# Editing an antibody Fv against ApaG

Target, the protein ApaG: MNTDGDRGDDDAYAFTVHVDPRYIPGESAPEQGRHVFAYTIVVENVGEQAARLMSRRWLITDGDGRKQEVQGPGVVGKQPRIPPGESFRYTSAAVLETAVGCMEGHYEFHADDGAAFTVPIPAFTLAMPNAVH

Starting Fv, numbered sequentially along each chain: VH: DVQLQESGPSLVKPSQTLSLTCSVTGDKVDGYSWSWIRKFPGNRLEYMGYVDPDGSLFYNPSLKSRISITRDTSKNQYYLDLNSVTTEDTATYYCANKYLTYWGQGTLVTVSA VL: DIVLTQSPATLSVTPGNSVSLSCRASQSVRFFLHWYQQKSHESPRLLIKFASNRMSGIPSRFSGSGSGTDFTLSINSVETEDFGMYFCQQDETELWTFGGGTKLEIK

Computed backbone of the complex, before any changes:
């Protein structure tokens, strides 16, 4: 979610984020308020500068409107350096007490040239299949 | 900008080792993940394997006992060795990064007695 | 292994007309499906990543769609420089595979 349309110079630090969330029935217990979701993320360097993914920050909102913030270094125990034309793919999980929710956030990157910048993660829905609200 | 060029023999005899070099310019070889791809007669493409920056490897299981991918950071090159070749290994060989964003021009290797 | 089946094998088209090329996977590859163009005597060129994301420098007449097992590359108003081979490729599983290709040729 880069809404700054006049940042042609910032094309050097351009990343895209692709997210594929899914519900994991075998790890969930809906009758006990346990809903497990996996999400696969691909972070792709479409810019001109190699950069290292340093940290992530998430805002997780459940179906009751309760918010949880998660942050920490790296992703899945790694701080990958992603040069132009390459990507990094990982899968992680979230557990909600409700059958639906939403995740959004950003990554913090450090480029080889010393620049620090953020890459937004567009909000995506977590939903148990056929959930009724 | 990263550029790739294959070099090596165009003719190899059966049972020998096929050895190819990819010369990398525009950036350092140890900063990227690198792969080899081949295109057989009839336009079938095969992903042969890759090496990551930390030295981790993946080899196509159909080639696992025969293939080796290595790097030389002092020459800014990476290499393919394919042992015990047969005529079935005749193909155009490409170097590329792991994610197939950058490709070399390709080099035809014929395996023939 | 995931088999990618491309159809048709050959597609003859008059420049200016639009075409759609199909790629079908033997099992779901989610959105991990990519499209390449290869013209005669050239190396492959990446057109579309992740089913629908057009690479920088690729003309807007190229677009990709689909997910799971069924994918389409669309070329609106084909130009003479578009003739050549088109391949799909998946990287969902640890062994990455290509489709057999579609040849786009002048009618």
């Amino acid at each position: 979610m880069n809404t700054d349309g006049d940042r042609g110079d910032d094309d050097a630090y351009a990343f895209t984020v692709h997210v594929d969330p899914r519900y994991i029935p075998g790890e969930s217990a809906p009758e006990q308020g346990r809903h497990v979701f996996a999400y696969t993320i691909v972070v792709e360097n479409v810019g001109e500068q190699a950069a290292r993914l340093m940290s992530r920050r998430w805002l997780i909102t459940d179906g009751d409107g309760r918010k949880q913030e998660v942050q920490g270094p790296g992703v899945v125990g790694k701080q990958p350096r992603i040069p132009p034309g390459e990507s990094f793919r990982y899968t992680s999980a979230a557990v909600l007490e409700t059958a639906v929710g939403c995740m959004e956030g950003h990554y913090e990157f450090h480029a080889d040239d010393g620049a620090a910048f953020t890459v937004p993660i567009p909000a995506f829905t977590l939903a148990m299949p056929n959930a009724v609200h | 900008d990263v550029q790739l060029q294959e070099s090596g023999p165009s003719l190899v005899k059966p049972s020998q080792t096929l050895s190819l070099t990819c010369s990398v310019t525009g950036d350092k070889v140890d900063g990227y993940s690198w792969s080899w791809i081949r295109k057989f007669p009839g336009n079938r493409l095969e992903y042969m394997g890759y090496v990551d920056p930390d030295g981790s490897l993946f080899y196509n299981p159909s080639l696992k006992s025969r293939i080796s991918i290595t790097r030389d950071t002092s020459k800014n090159q990476y290499y393919l060795d394919l042992n015990s070749v047969t005529t079935e290994d005749t193909a155009t060989y490409y170097c590329a990064n792991k994610y197939l964003t950058y490709w070399g021009q390709g080099t035809l290797v014929t395996v023939s007695a | 292994d995931i088999v990618l089946t491309q159809s048709p094998a050959t597609l003859s088209v008059t420049p200016g007309n639009s075409v759609s090329l199909s790629c079908r996977a033997s099992q779901s590859v989610r959105f991990f499906l990519h499209w390449y163009q290869q013209k005669s005597h050239e190396s492959p060129r990446l057109l579309i990543k992740f089913a629908s994301n057009r690479m920088s420098g690729i003309p807007s007449r190229f677009s990709g769609s689909g997910s799971g097992t069924d994918f389409t590359l669309s070329i609106n108003s084909v130009e003479t420089e578009d003739f050549g081979m088109y391949f799909c490729q998946q990287d969902e599983t640890e062994l990455w595979t290509f489709g057999g290709g579609t040849k786009l040729e002048i009618k």

All structures and effects on binding described here are computed, not measured.

## Candidate 1

Q: Heavy Y99 in CDR-H3 packs on target E86 and S87 and hydrogen-bonds to the S87 backbone. Light F32 in CDR-L1 rests on target V42 and R89. Would heavy Y99->L with light F32->W be a gain or a loss for binding?

A: A large predicted loss, with no reliable pose. Leucine cannot supply tyrosine's hydrogen bond and tryptophan may crowd the site, but their effects cannot be separated.

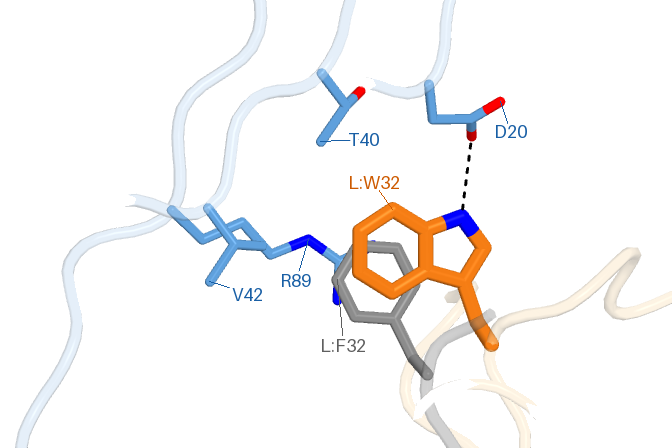
Light F32->W near target D20, T40, V42 and R89, with the old side chain gray, the new one orange and target residues blue. Dashes in these pictures mark polar contacts in a single prediction; a bond that most other predictions lack is treated as absent in the text.

## Candidate 2

Q: Heavy Y32 in CDR-H1 lies against target P83 and E86. Heavy Y102 in CDR-H3 covers target P84 and G85, hydrogen-bonding to the P84 backbone. What does heavy Y32->S with Y102->A do to affinity?

A: Sharply reduces it, by prediction. The binder's placement becomes uncertain, plausibly because two small side chains cannot cover this proline-rich loop as the rings did.

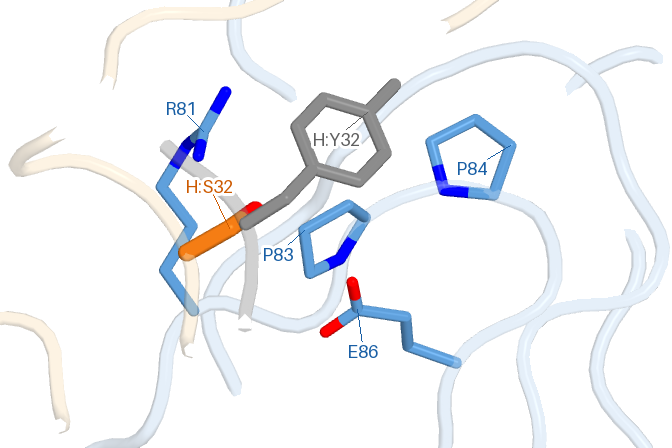
Heavy Y32->S near target R81, P83, P84 and E86.

## Candidate 3

Q: Heavy G31 in CDR-H1 hydrogen-bonds through its backbone to target R81. Does the G31->Y variant retain less affinity than the incumbent?

A: Yes, far less is predicted. Tyrosine packs against R81, but the hydrogen bond disappears. The loop may need glycine's small size or backbone freedom.

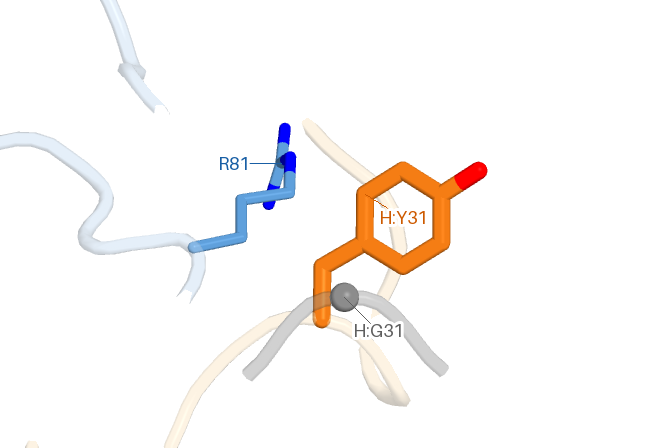
Heavy G31->Y beside target R81.

## Candidate 4

Q: Light M55 in CDR-L2 only grazes target E44. Would you expect M55->R to loosen the binder's hold?

A: No, it tightens the modelled hold. Arginine forms a salt bridge with E44, and its long, positive side chain probably suits this acid better than neutral methionine. This candidate becomes the incumbent.

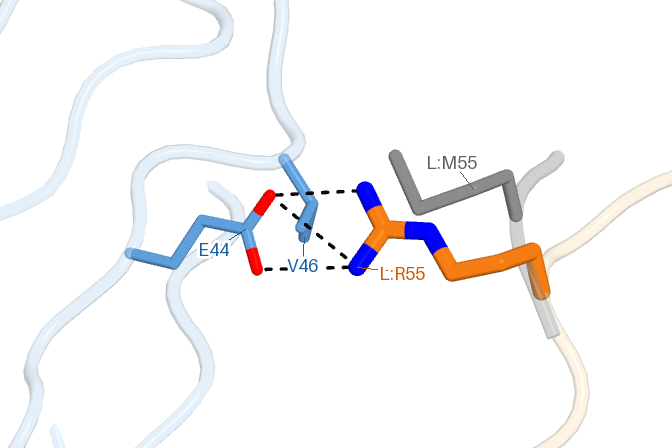
Light M55->R near target E44 and V46.

## Candidate 5

Q: Heavy Y32 packs against target P83 and E86. Is Y32->F favourable or unfavourable for binding?

A: Unfavourable, as computed. Phenylalanine touches the same residues, and light N53 picks up a hydrogen bond to target H18, so the contacts do not explain the drop. Tyrosine's hydroxyl may matter indirectly.

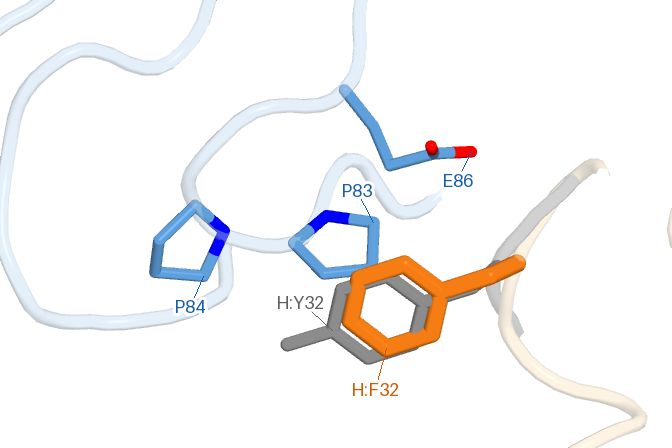
Heavy Y32->F near target P83, P84 and E86.

## Candidate 6

Q: Heavy N97 in CDR-H3 hydrogen-bonds to target E86 and the G85 backbone. Would N97->H be a gain or a loss?

A: A large predicted loss. Histidine packs on both and still bonds to E86, but not to G85. Heavy T101 also loses its G85 bond, while heavy Y32 and Y99 lose packing on target E86 and S87, respectively. Despite a few new light-chain contacts, the bulkier ring seems to disturb a closely fitted network.

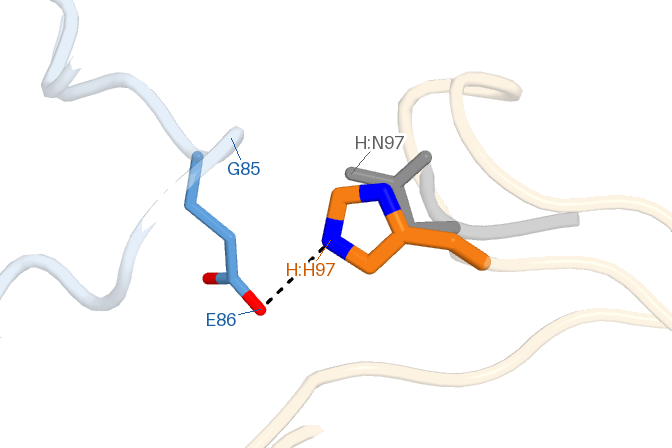
Heavy N97->H beside target G85 and E86.

## Candidate 7

Q: In the incumbent, light N53 in CDR-L2 leans on target H18. What does N53->S do to affinity?

A: Raises it, by prediction, and the edit is carried forward. Serine hydrogen-bonds to H18. Asparagine does so in some models too, so the shorter side chain may simply fit that bond more comfortably.

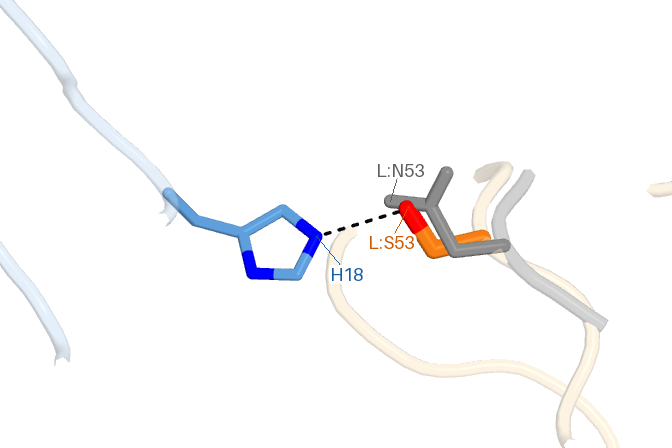
Light N53->S beside target H18.

## Candidate 8

Q: Light F31 in CDR-L1 lies across target H18, V19 and D20. Does the F31->I variant retain less affinity than the incumbent?

A: No, about the same is predicted. Isoleucine touches only D20, suggesting that the ring's broader packing adds little. The incumbent stays.

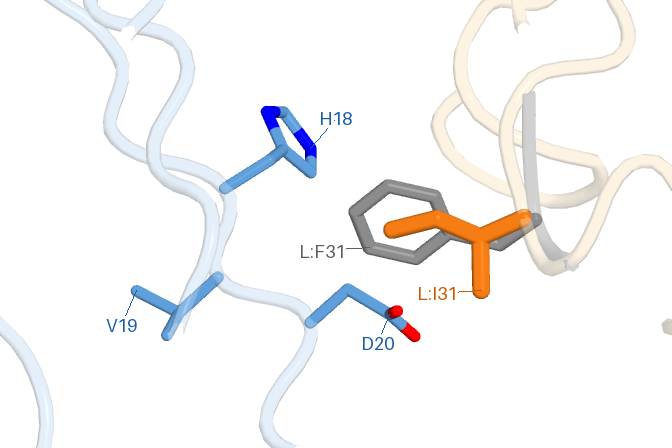
Light F31->I near target H18, V19 and D20.

## Candidate 9

Q: Heavy S33 in CDR-H1 hydrogen-bonds through its backbone to target E86, and light F32 now packs on target T40 and R89. Would you expect heavy S33->R with light F32->M to loosen the hold?

A: Yes, the modelled hold loosens greatly. Arginine keeps the backbone bond but forms no salt bridge with E86, while methionine touches target V42 and R89. Added bulk without a charge partner, or the loss of a flat ring, could be responsible.

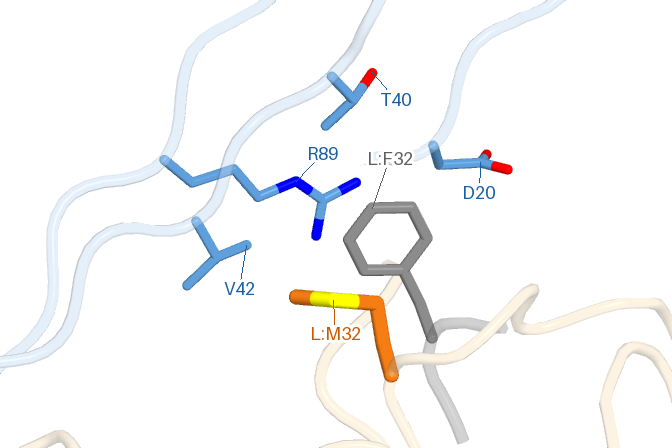
Light F32->M near target D20, T40, V42 and R89.

## Candidate 10

Q: Heavy P53 in CDR-H2 has no consistent target contact. Heavy T101 in CDR-H3 packs on target G85 and hydrogen-bonds to its backbone. Is heavy P53->Q with T101->V favourable or unfavourable?

A: Neither; it looks neutral in the prediction, and the incumbent stays. Glutamine brushes target R81, P83 and E86. Valine, shaped like threonine, keeps the packing without the bond. Elsewhere, heavy S33 and light R30 gain hydrogen bonds to target E86 and T40, respectively, while light K49 loses its salt bridge to target E44. These shifts may cancel.

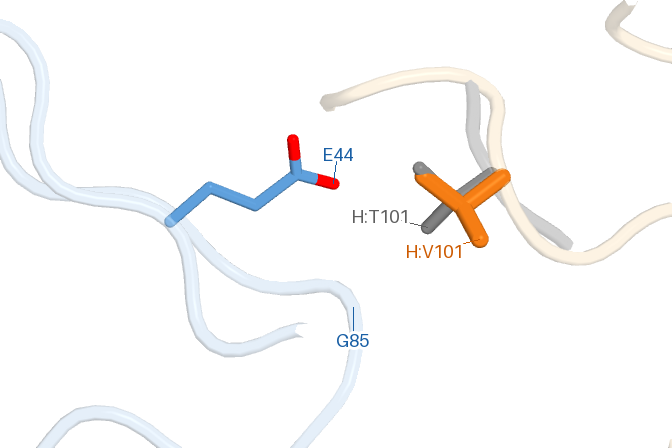
Heavy T101->V with target E44 and G85.

## Candidate 11

Q: Light F31 covers target H18, V19 and D20. Light D91 in CDR-L3 holds target R89 by a salt bridge and a backbone hydrogen bond. Would light F31->S with D91->P be a gain or a loss?

A: A predicted gain, and both edits join the incumbent. Serine hydrogen-bonds to H18 and D20, with a backbone bond to D20 as well. Proline keeps the backbone bond to R89, light E92 takes over the salt bridge, and light R30 gains packing on target R22. Serine probably suits this polar patch and proline may steady its loop, but neither is tested alone.

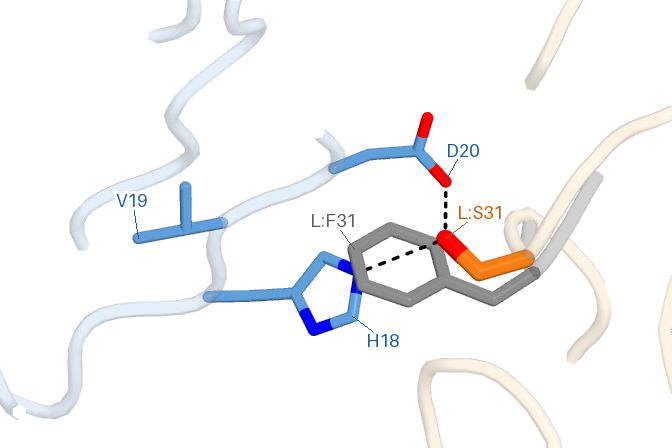
Light F31->S near target H18, V19 and D20.

## Candidate 12

Q: Heavy Y32 rests on target P83 and E86, while heavy Y99 packs on target E86 and S87 and bonds to the S87 backbone. What does heavy Y32->K with Y99->H do to affinity?

A: Greatly reduces the predicted affinity. Lysine packs on target P83, P84 and E86 and bonds to the P84 backbone; histidine touches E86 and bonds to S87. However, heavy N97 loses its bonds to target G85 and E86, and heavy T101 its bond to G85. The new contacts apparently cannot replace that network.

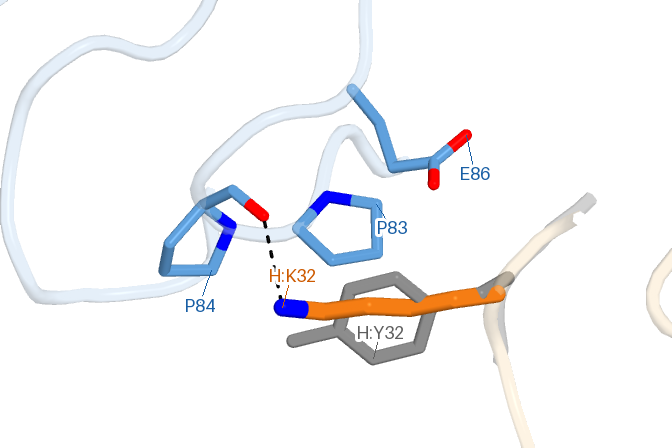
Heavy Y32->K near target P83, P84 and E86.

## Candidate 13

Q: Heavy Y32 contacts target P83 and E86, and light F32 now spans target H18, D20, T40 and R89. Does the variant with heavy Y32->H and light F32->Q retain less affinity?

A: Yes, far less is predicted, and no dependable pose emerges. Both replacements are more polar and offer less ring surface, so packing may suffer on either chain.

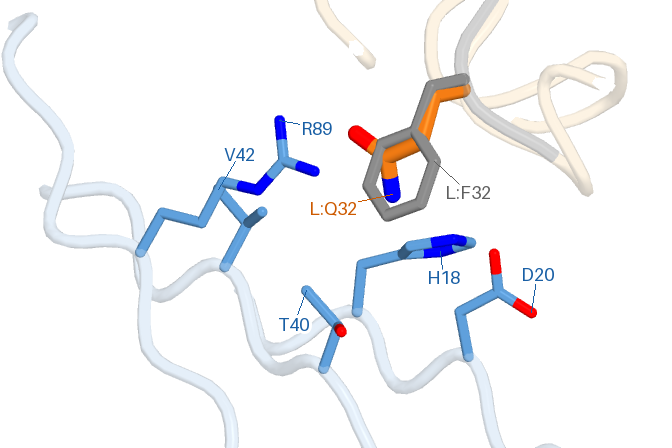
Light F32->Q near target H18, D20, T40, V42 and R89.

## Candidate 14

Q: Heavy Y102 covers target P84 and G85 and bonds to the P84 backbone. Light R30 in CDR-L1 packs on target D20 and R22 and salt-bridges D20, though it sits near the positive target R22 and R89. Would you expect heavy Y102->F with light R30->E to loosen the hold?

A: Yes, the modelled hold loosens. Phenylalanine lacks the hydrogen bond and only skims the loop. Glutamate removes the repulsion from the arginines but puts a negative charge against D20. Either change could account for the decline.

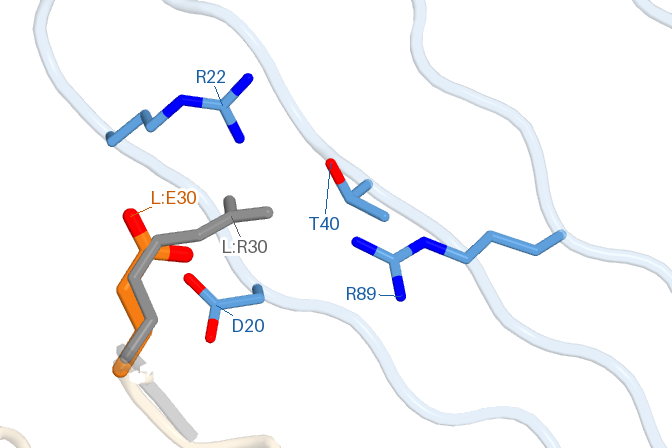
Light R30->E near target D20, R22, T40 and R89.

## What ApaG wants from a binder

The best design is candidate 11, predicted to bind far better than the start. It carries light F31->S, N53->S, M55->R and D91->P, with the heavy chain unchanged.

Final sequences: VH: DVQLQESGPSLVKPSQTLSLTCSVTGDKVDGYSWSWIRKFPGNRLEYMGYVDPDGSLFYNPSLKSRISITRDTSKNQYYLDLNSVTTEDTATYYCANKYLTYWGQGTLVTVSA VL: DIVLTQSPATLSVTPGNSVSLSCRASQSVRSFLHWYQQKSHESPRLLIKFASSRRSGIPSRFSGSGSGTDFTLSINSVETEDFGMYFCQQPETELWTFGGGTKLEIK

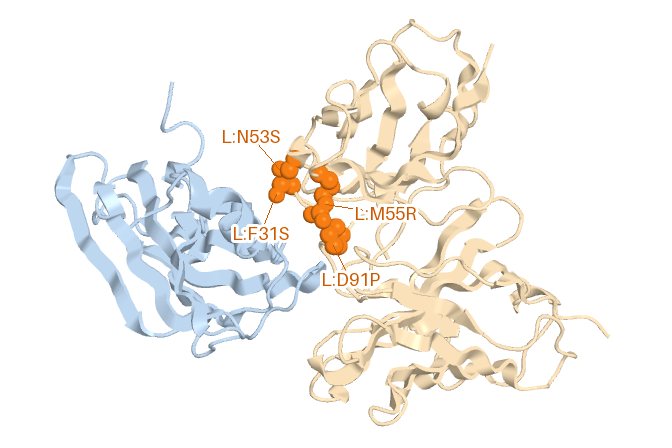
The whole final complex, with the target pale blue, the binder pale orange and side chains that differ from the start as orange spheres.

Along target P83 to S87, the predictions favor tyrosines at heavy 32, 99 and 102 for packing, with the latter two also bonding to the target backbone. Compact polar residues at heavy S33, N97 and T101 complete the network, though valine at 101 is tolerated alongside heavy P53->Q.

On the target's strands, they favor matched charges: light K49 and R55 at target E44, light R30 at target D20, and light E92 at target R89. Serines are favored at light 31, together with light P91, and at light 53, although the S53 bond to target H18 does not persist in the final model. Light F32 and F50 provide aromatic packing, F50 against target H18 and V42.

The predictions argue against bulky rings at heavy 31 or 97 and against removing the hydroxyl of heavy Y32. Replacing light F32, heavy S33, Y99 or Y102, or reversing the charge of light R30, also looks risky, though each of those edits is tested only in a pair.